An arginine on the flank of a helix, with a phenylalanine and a leucine beside it, is the most distinctive residue of the site considered here on the flagellar protein FliJ. Its side chain offers a binder both a long aliphatic stem and a charged tip, and the surrounding helical surface shows a similar mixture of apolar and charged groups.

The target sequence is MNRSKRMEPVARLADTRQQTAARQLGDWQKVLDDRLARLDELSGYRDEYAQRFESSTSVPLNGVGVRDYRLFLSRLNQAIDQQMKLVQAARAELERSRGQWVEARGRTEAINRVVERFEREERYEVDRREQAEQDDRNVRRKPDF

The starting binder, a helical miniprotein of 63 residues, is MSRKEREERRIMRRFAFHERRFNRAVDRLIASGDEEADRAVREFLRNLRIMMRLLNRYIEVSA

Folding the sequences together gives this model.
């Protein structure tokens, strides 16, 4: 078995790992995008709620509503704080996944360069042997012009 | 009780129903790890959307 064939399982494994890393990177990018959209939506509702309560003396939640306003706004702020932590976690995982993908791609590229070099060397040896065999046949036939 | 007052009470009962679900989802978000946190966020946003719509209707009825 030639060297390029012996490398085939190594190249296959590297390719599989690169594909897995790329998928994971894409998954975390989607998670981050979704979490950012939810943070934006949640923040918009918090702002809308606060604006309605602060700008109006006719808020339907009159005397009882003052305490309920504070409690509800506190719950919105708690949800926002947690969503910000989820965004930060997704950013960290995205950066980690990006690093893993860069590493896997580099490994695949390095392995492919080695395999390509082995294949060229093997083809050159084959071509050289074939040329030598052709030359031996021609010498034995005594070339004519 | 006036028609206005009956409608206001109906809106506030629906608001309270969704508020309880919103609060439970926030509690789950705070207590959960990352795997279930996104589900909790979707649930409280669903209830929050409904609550904001009900608040807007309440203000219209009360105007």

Nothing here rests on a binding experiment, since every structure and outcome is a prediction. In each round, a script makes one or more changes to the parent sequence, meaning the best design so far, and the variant is compared with that parent.

The arginine is target R75. In the starting model, the binder's first helix meets it with F22 and V26, hydrogen bonds to it through N23 and pairs with its charge through D27. The second helix runs from target L86 and R38 past target Y45 and Y49 to R52.

Round 1 makes the change L48M, and the modelled interface deteriorates. Binder L48, midway along the second helix, lies against target Y45, F72 and L76, whereas the methionine variant cannot be placed reliably. A branched leucine may fit this apolar patch better than a longer, more flexible chain.

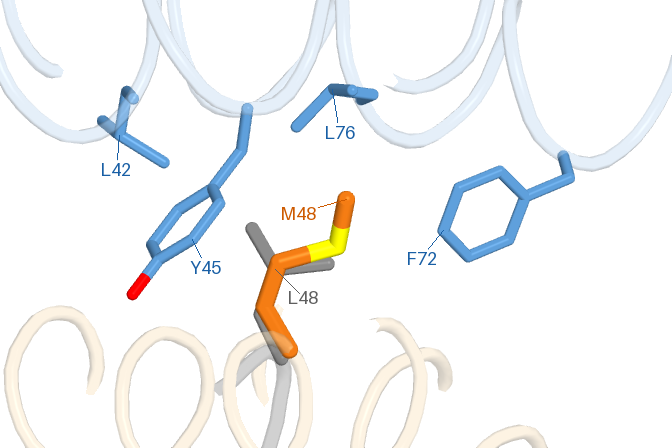
L48M beside target L42, Y45, F72 and L76, with the old side chain in gray, the new one in orange and target residues in blue. Throughout, dashed lines are the polar contacts of just the one model drawn; the description keeps to bonds found in a majority of the models.

With R49L/L55Y in round 2, the interface deteriorates sharply. In the parent, binder R49 forms a salt bridge with target E41 and rests on target Y45, while binder L55 contacts target Y49. The variant has no dependable docked arrangement, so the lost charge and the added bulk both remain possible causes.

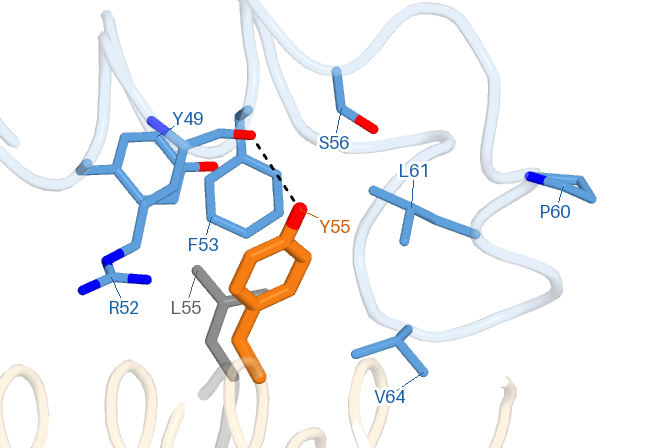
L55Y among target Y49, R52, F53 and nearby loop residues.

Round 3 introduces Y58F/I59N near the binder's C-terminus, and the prediction worsens. Binder Y58 originally leans on target P60, and I59 only grazes target R52. The changes remove a hydroxyl and make an apolar position polar, but the resulting complex is too uncertain to show which matters.

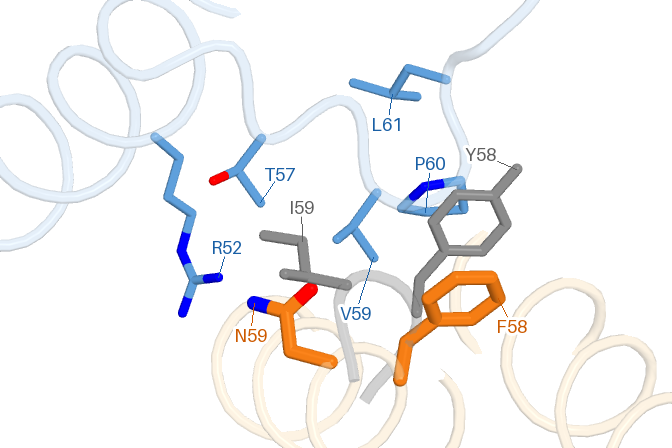
Y58F/I59N near target R52, V59 and P60.

V41T, in round 4, leaves the modelled interface about as good as before. Binder V41 touches target R38 and Q83; threonine, which is similar in shape, keeps the contact with R38 and hydrogen bonds to Q83. That bond may merely repay the cost of taking a hydroxyl out of water, and the change is not kept.

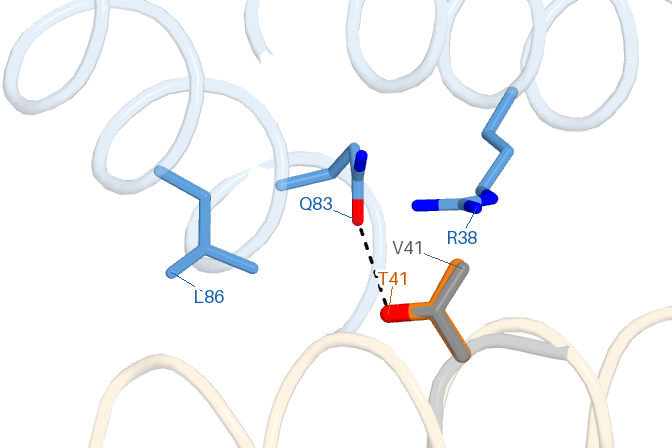
V41T with target R38, Q83 and L86.

The interface deteriorates under D27I/D38Y in round 5. Both binder aspartates form salt bridges in the parent, D27 with target R75 and D38 with target R35 and R38. Neither replacement can pair with an arginine's charge, which may explain why no convincing complex emerges, although their effects cannot be separated.

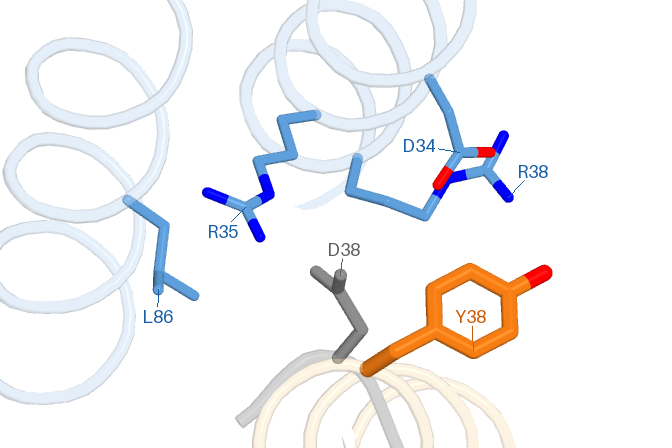
D38Y beside target D34, R35, R38 and L86.

Round 6 tests L48Y, and the deterioration is large. The leucine's contacts with target Y45, F72 and L76 give way to an uncertain placement of the binder. A rigid ring with a polar tip is probably a poor match for this space, despite its aromatic lining.

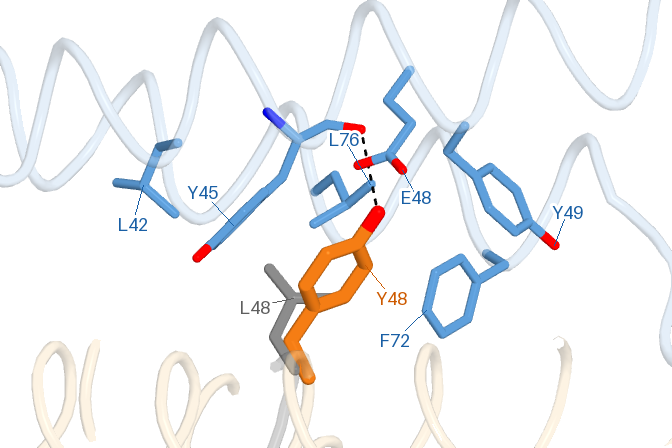
L48Y among target L42, Y45, Y49, F72 and L76.

In round 7, R42E/S62T improves the modelled interface. Binder R42 holds a positive charge close to target R38, and glutamate turns that unfavorable pairing into a salt bridge. Binder position 62 has no lasting contact as either serine or threonine, and binder L45 loses its contact with target Y45. The charge reversal is the likelier source of the gain, though it is not tested alone. Both changes enter the parent sequence.

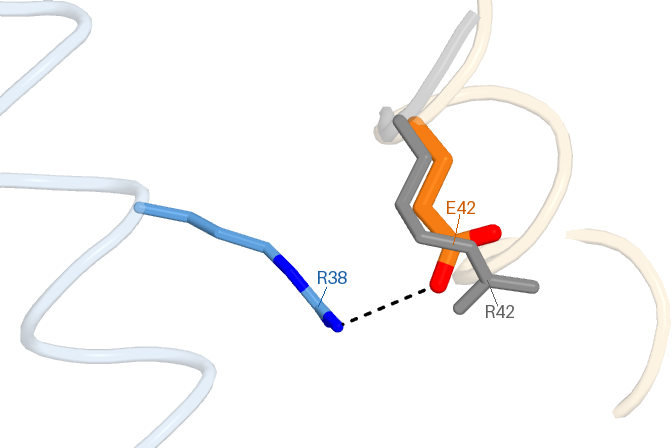
R42E facing target R38.

Round 8 applies D27Q/E42W, and the interface deteriorates severely. Glutamine fails to hold target R75, tryptophan only brushes target R38, and binder N23 loses its backbone hydrogen bond with R75. As in round 5, removing acids opposite the arginines at both positions together appears costly.

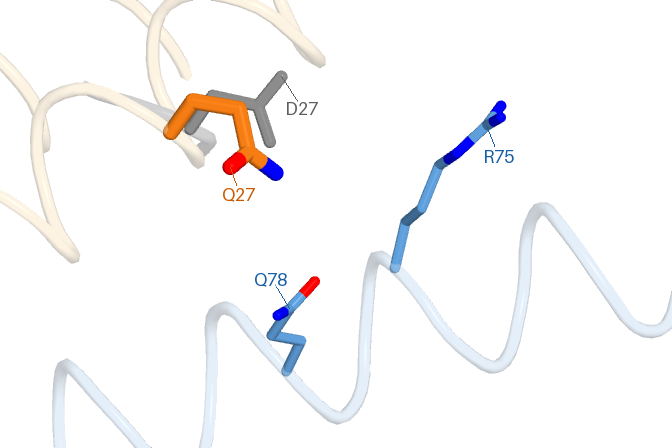
D27Q with target R75 and Q78.

L48G in round 9 brings a steep deterioration. Glycine has no side chain to set against target Y45, F72 and L76, it tends to destabilize helices, and the variant finds no trustworthy position. Since methionine and tyrosine also fare badly, the patch seems to favor leucine's particular size and shape.

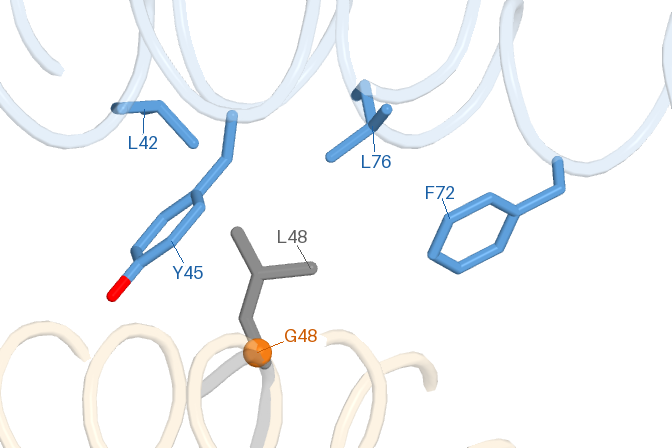
L48G, laid onto the earlier design's pose, with target L42, Y45, F72 and L76.

Round 10, N56S, makes no appreciable difference. Serine hydrogen bonds to target R52 just as asparagine does, suggesting that either small polar group serves here. Binder E42 also settles against target R38, but the parent sequence stands.

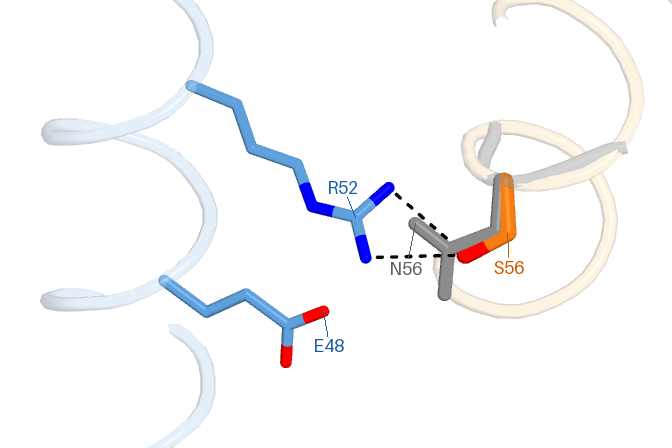
N56S near target E48 and R52.

The interface holds level with T62Q in round 11. Glutamine reaches target P60, where threonine has no regular partner. A contact so close to the end of the binder may be too mobile to contribute much, and threonine stays.

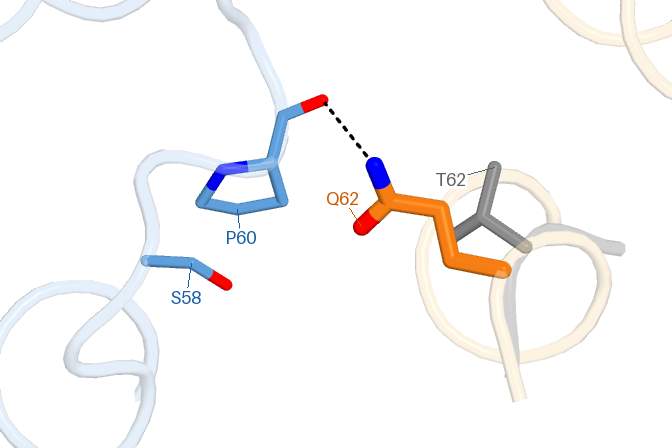
T62Q beside target S58 and P60.

In round 12, M52F is essentially neutral. Phenylalanine covers the same target residues as methionine, Y45, E48 and Y49, while elsewhere binder F15 meets target V66 and binder E42 lies against target R38. Binder position 52 appears to have room for a ring without profiting from it, and the change is set aside.

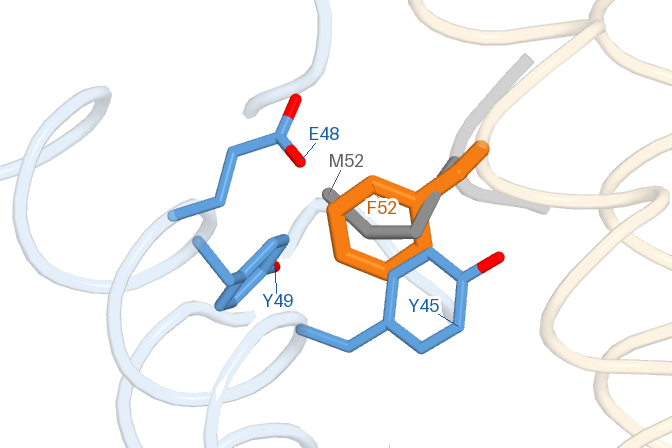
M52F against target Y45, E48 and Y49.

Round 13 combines A37W/V41T, and the modelled interface deteriorates. Tryptophan contacts target L86 as alanine does, and threonine again touches target R38 and hydrogen bonds to Q83. Because V41T alone is neutral on an earlier parent, suspicion falls on the bulk of the tryptophan, although the contacts reveal no loss.

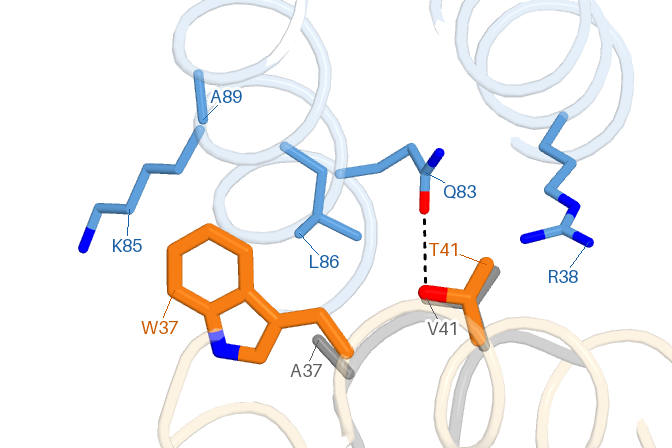
A37W/V41T with target R38, Q83, K85, L86 and A89.

Round 14 places D34G in the loop between the binder's helices, and the interface improves. The aspartate has no persistent contact with the target; glycine comes just within reach of target R35 and L86, and binder E42 adds packing against target R38. Such light contacts explain little, but glycine's backbone freedom may let the turn and the adjoining helix sit more comfortably. D34G is carried forward.

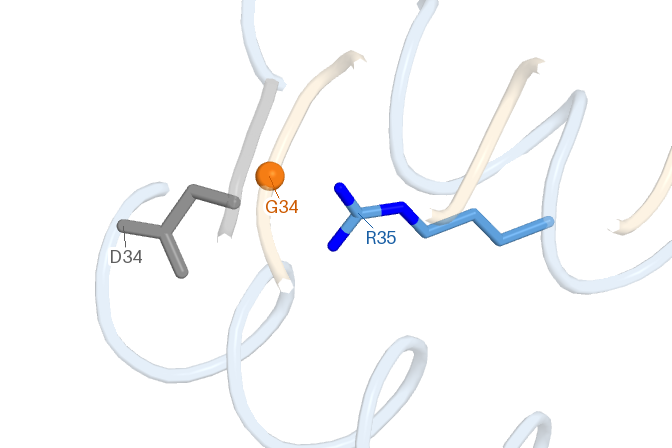
D34G near target R35.

M12F/M52R, in round 15, neither improves nor worsens the prediction appreciably. On the first helix, phenylalanine lies against target G63 and V64, where methionine only skims G63. The new binder arginine keeps contact with target Y45 and E48 and forms a salt bridge with the latter, but leaves target Y49; binder L45 regains target Y45. Gains and losses may cancel, and neither change is adopted.

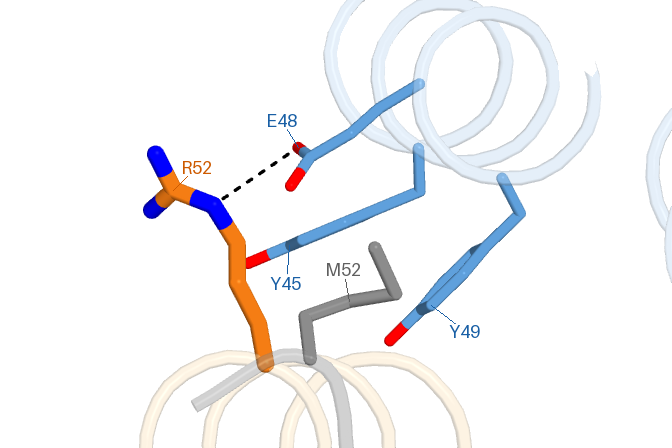
M52R with target Y45, E48 and Y49.

With L45Y/N56D in round 16, the modelled interface deteriorates greatly. In the parent, binder L45 nestles among target R38, E41 and L42, and N56 hydrogen bonds to target R52. The variant yields no credible complex. Aspartate could in principle pair with that arginine, so crowding by tyrosine is the more plausible cause, though an unproven one.

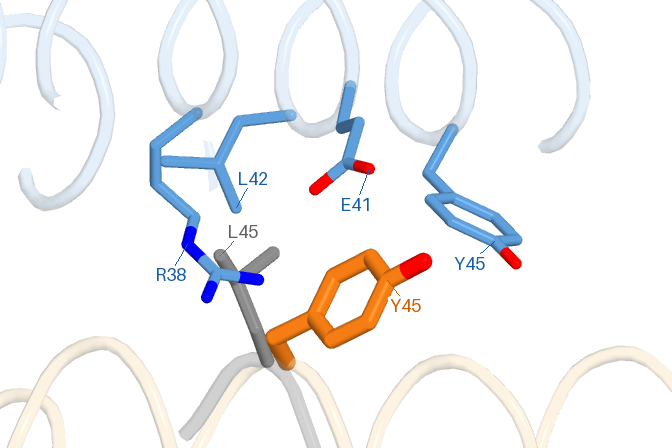
L45Y among target R38, E41, L42 and Y45.

Round 17 makes the changes D38F/F44L, with little net effect. Binder position 38 trades its salt bridges with target R35 and R38 for packing on target V31, D34 and R35, while leucine at 44 keeps target L42 but not A79. Binder L45 recovers target Y45, but binder I30, V41 and E42 cease to pack on target Q82, Q83 and R38, respectively. The ring's new contacts may offset the lost charge pairing. The parent sequence is retained.

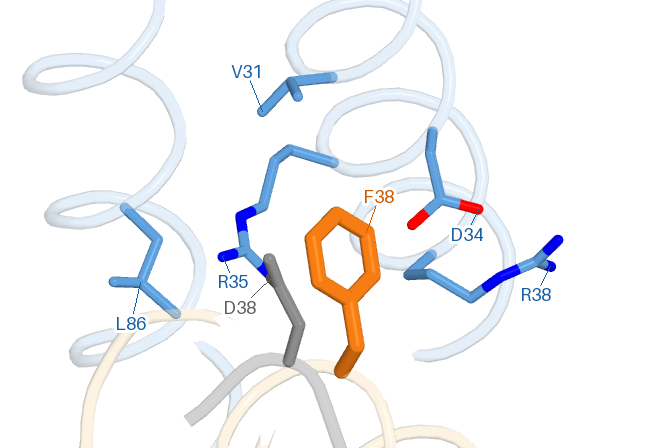
D38F beside target V31, D34, R35, R38 and L86.

A37G/R49V follows in round 18, and the interface deteriorates. Glycine scarcely reaches target L86, on which alanine rests, and valine keeps target Y45 but cannot form the arginine's salt bridge with target E41. Although binder L45 gains target Y45, binder D38 and L45 lose their hold on target R38, and L48 parts from target L76. These scattered losses suggest a shift of the second helix that either change could cause.

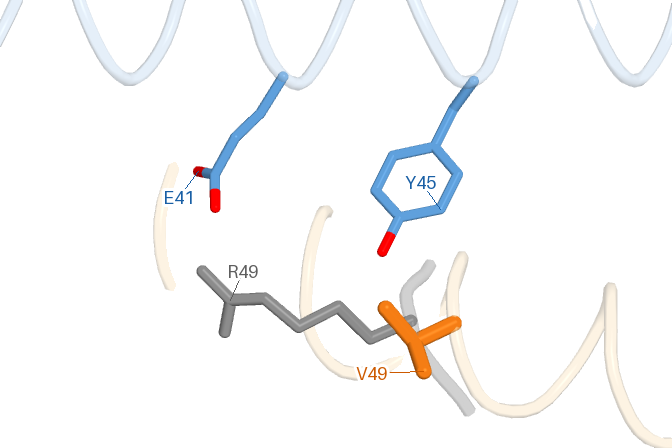
R49V with target E41 and Y45.

In round 19, F44I improves the modelled interface. Isoleucine makes only glancing contact with target L42 and A79, against which phenylalanine packs, so the gains lie elsewhere. Binder L45 regains target Y45, and binder L48 adds both packing and a backbone hydrogen bond with target Y49. Meanwhile, binder R49 lets go of target E41 and Y45, and binder M52 also leaves Y45. The smaller side chain may allow the helix to reseat itself; leucine brings no such gain in round 17, but it differs in shape and is accompanied by D38F. F44I is kept.

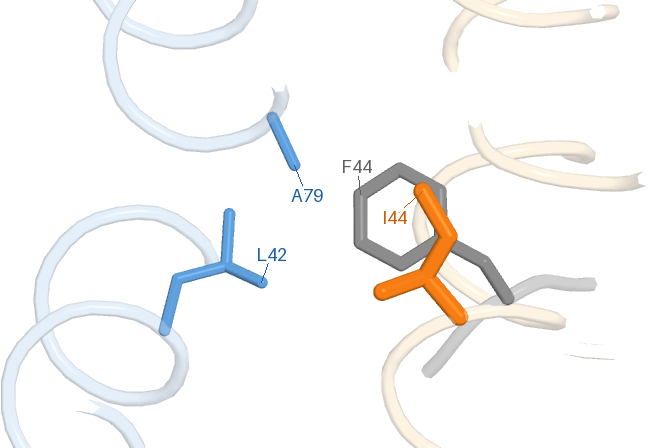
F44I beside target L42 and A79.

The best design overall thus carries D34G/R42E/F44I/S62T, and its interface is confidently predicted and greatly improved over the start. Its sequence is MSRKEREERRIMRRFAFHERRFNRAVDRLIASGGEEADRAVEEILRNLRIMMRLLNRYIEVTA

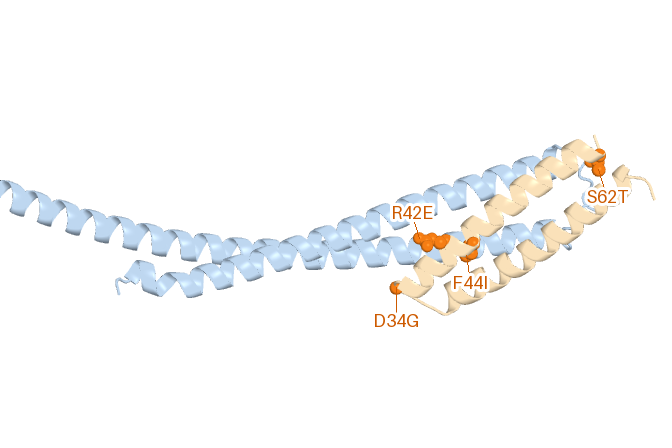
The whole final complex, with the target in pale blue, the binder in pale orange and the side chains that differ from the start as orange spheres.

Against this face of FliJ, the predictions favor an apolar core of closely fitted side chains. Binder L48 lies at its center, against target Y45, Y49, F72 and L76, and leucine outperforms every replacement tried there. Binder F22, L45, M51, M52 and L55 extend the core. At its margins, the models prefer isoleucine to phenylalanine at binder position 44, glycine at loop position 34 and, less certainly, alanine at 37.

Around the core, they favor acids opposite the target's arginines: binder D27, supported by N23, at target R75, and binder D38 and E42 at target R35 and R38. Not every salt bridge is required, since an aromatic residue at binder position 38 is tolerated alongside F44L, and the best design does without the bridge to target E41. Binder positions 41, 52, 56 and 62 accept the alternatives tried, with no evident reward for extra contacts. The predictions argue against a positive charge facing target R38, the removal of several arginine-facing acids at once, and any large change in size at binder position 48, and paired changes suggest similar caution over bulky rings at 37, 45 and 55.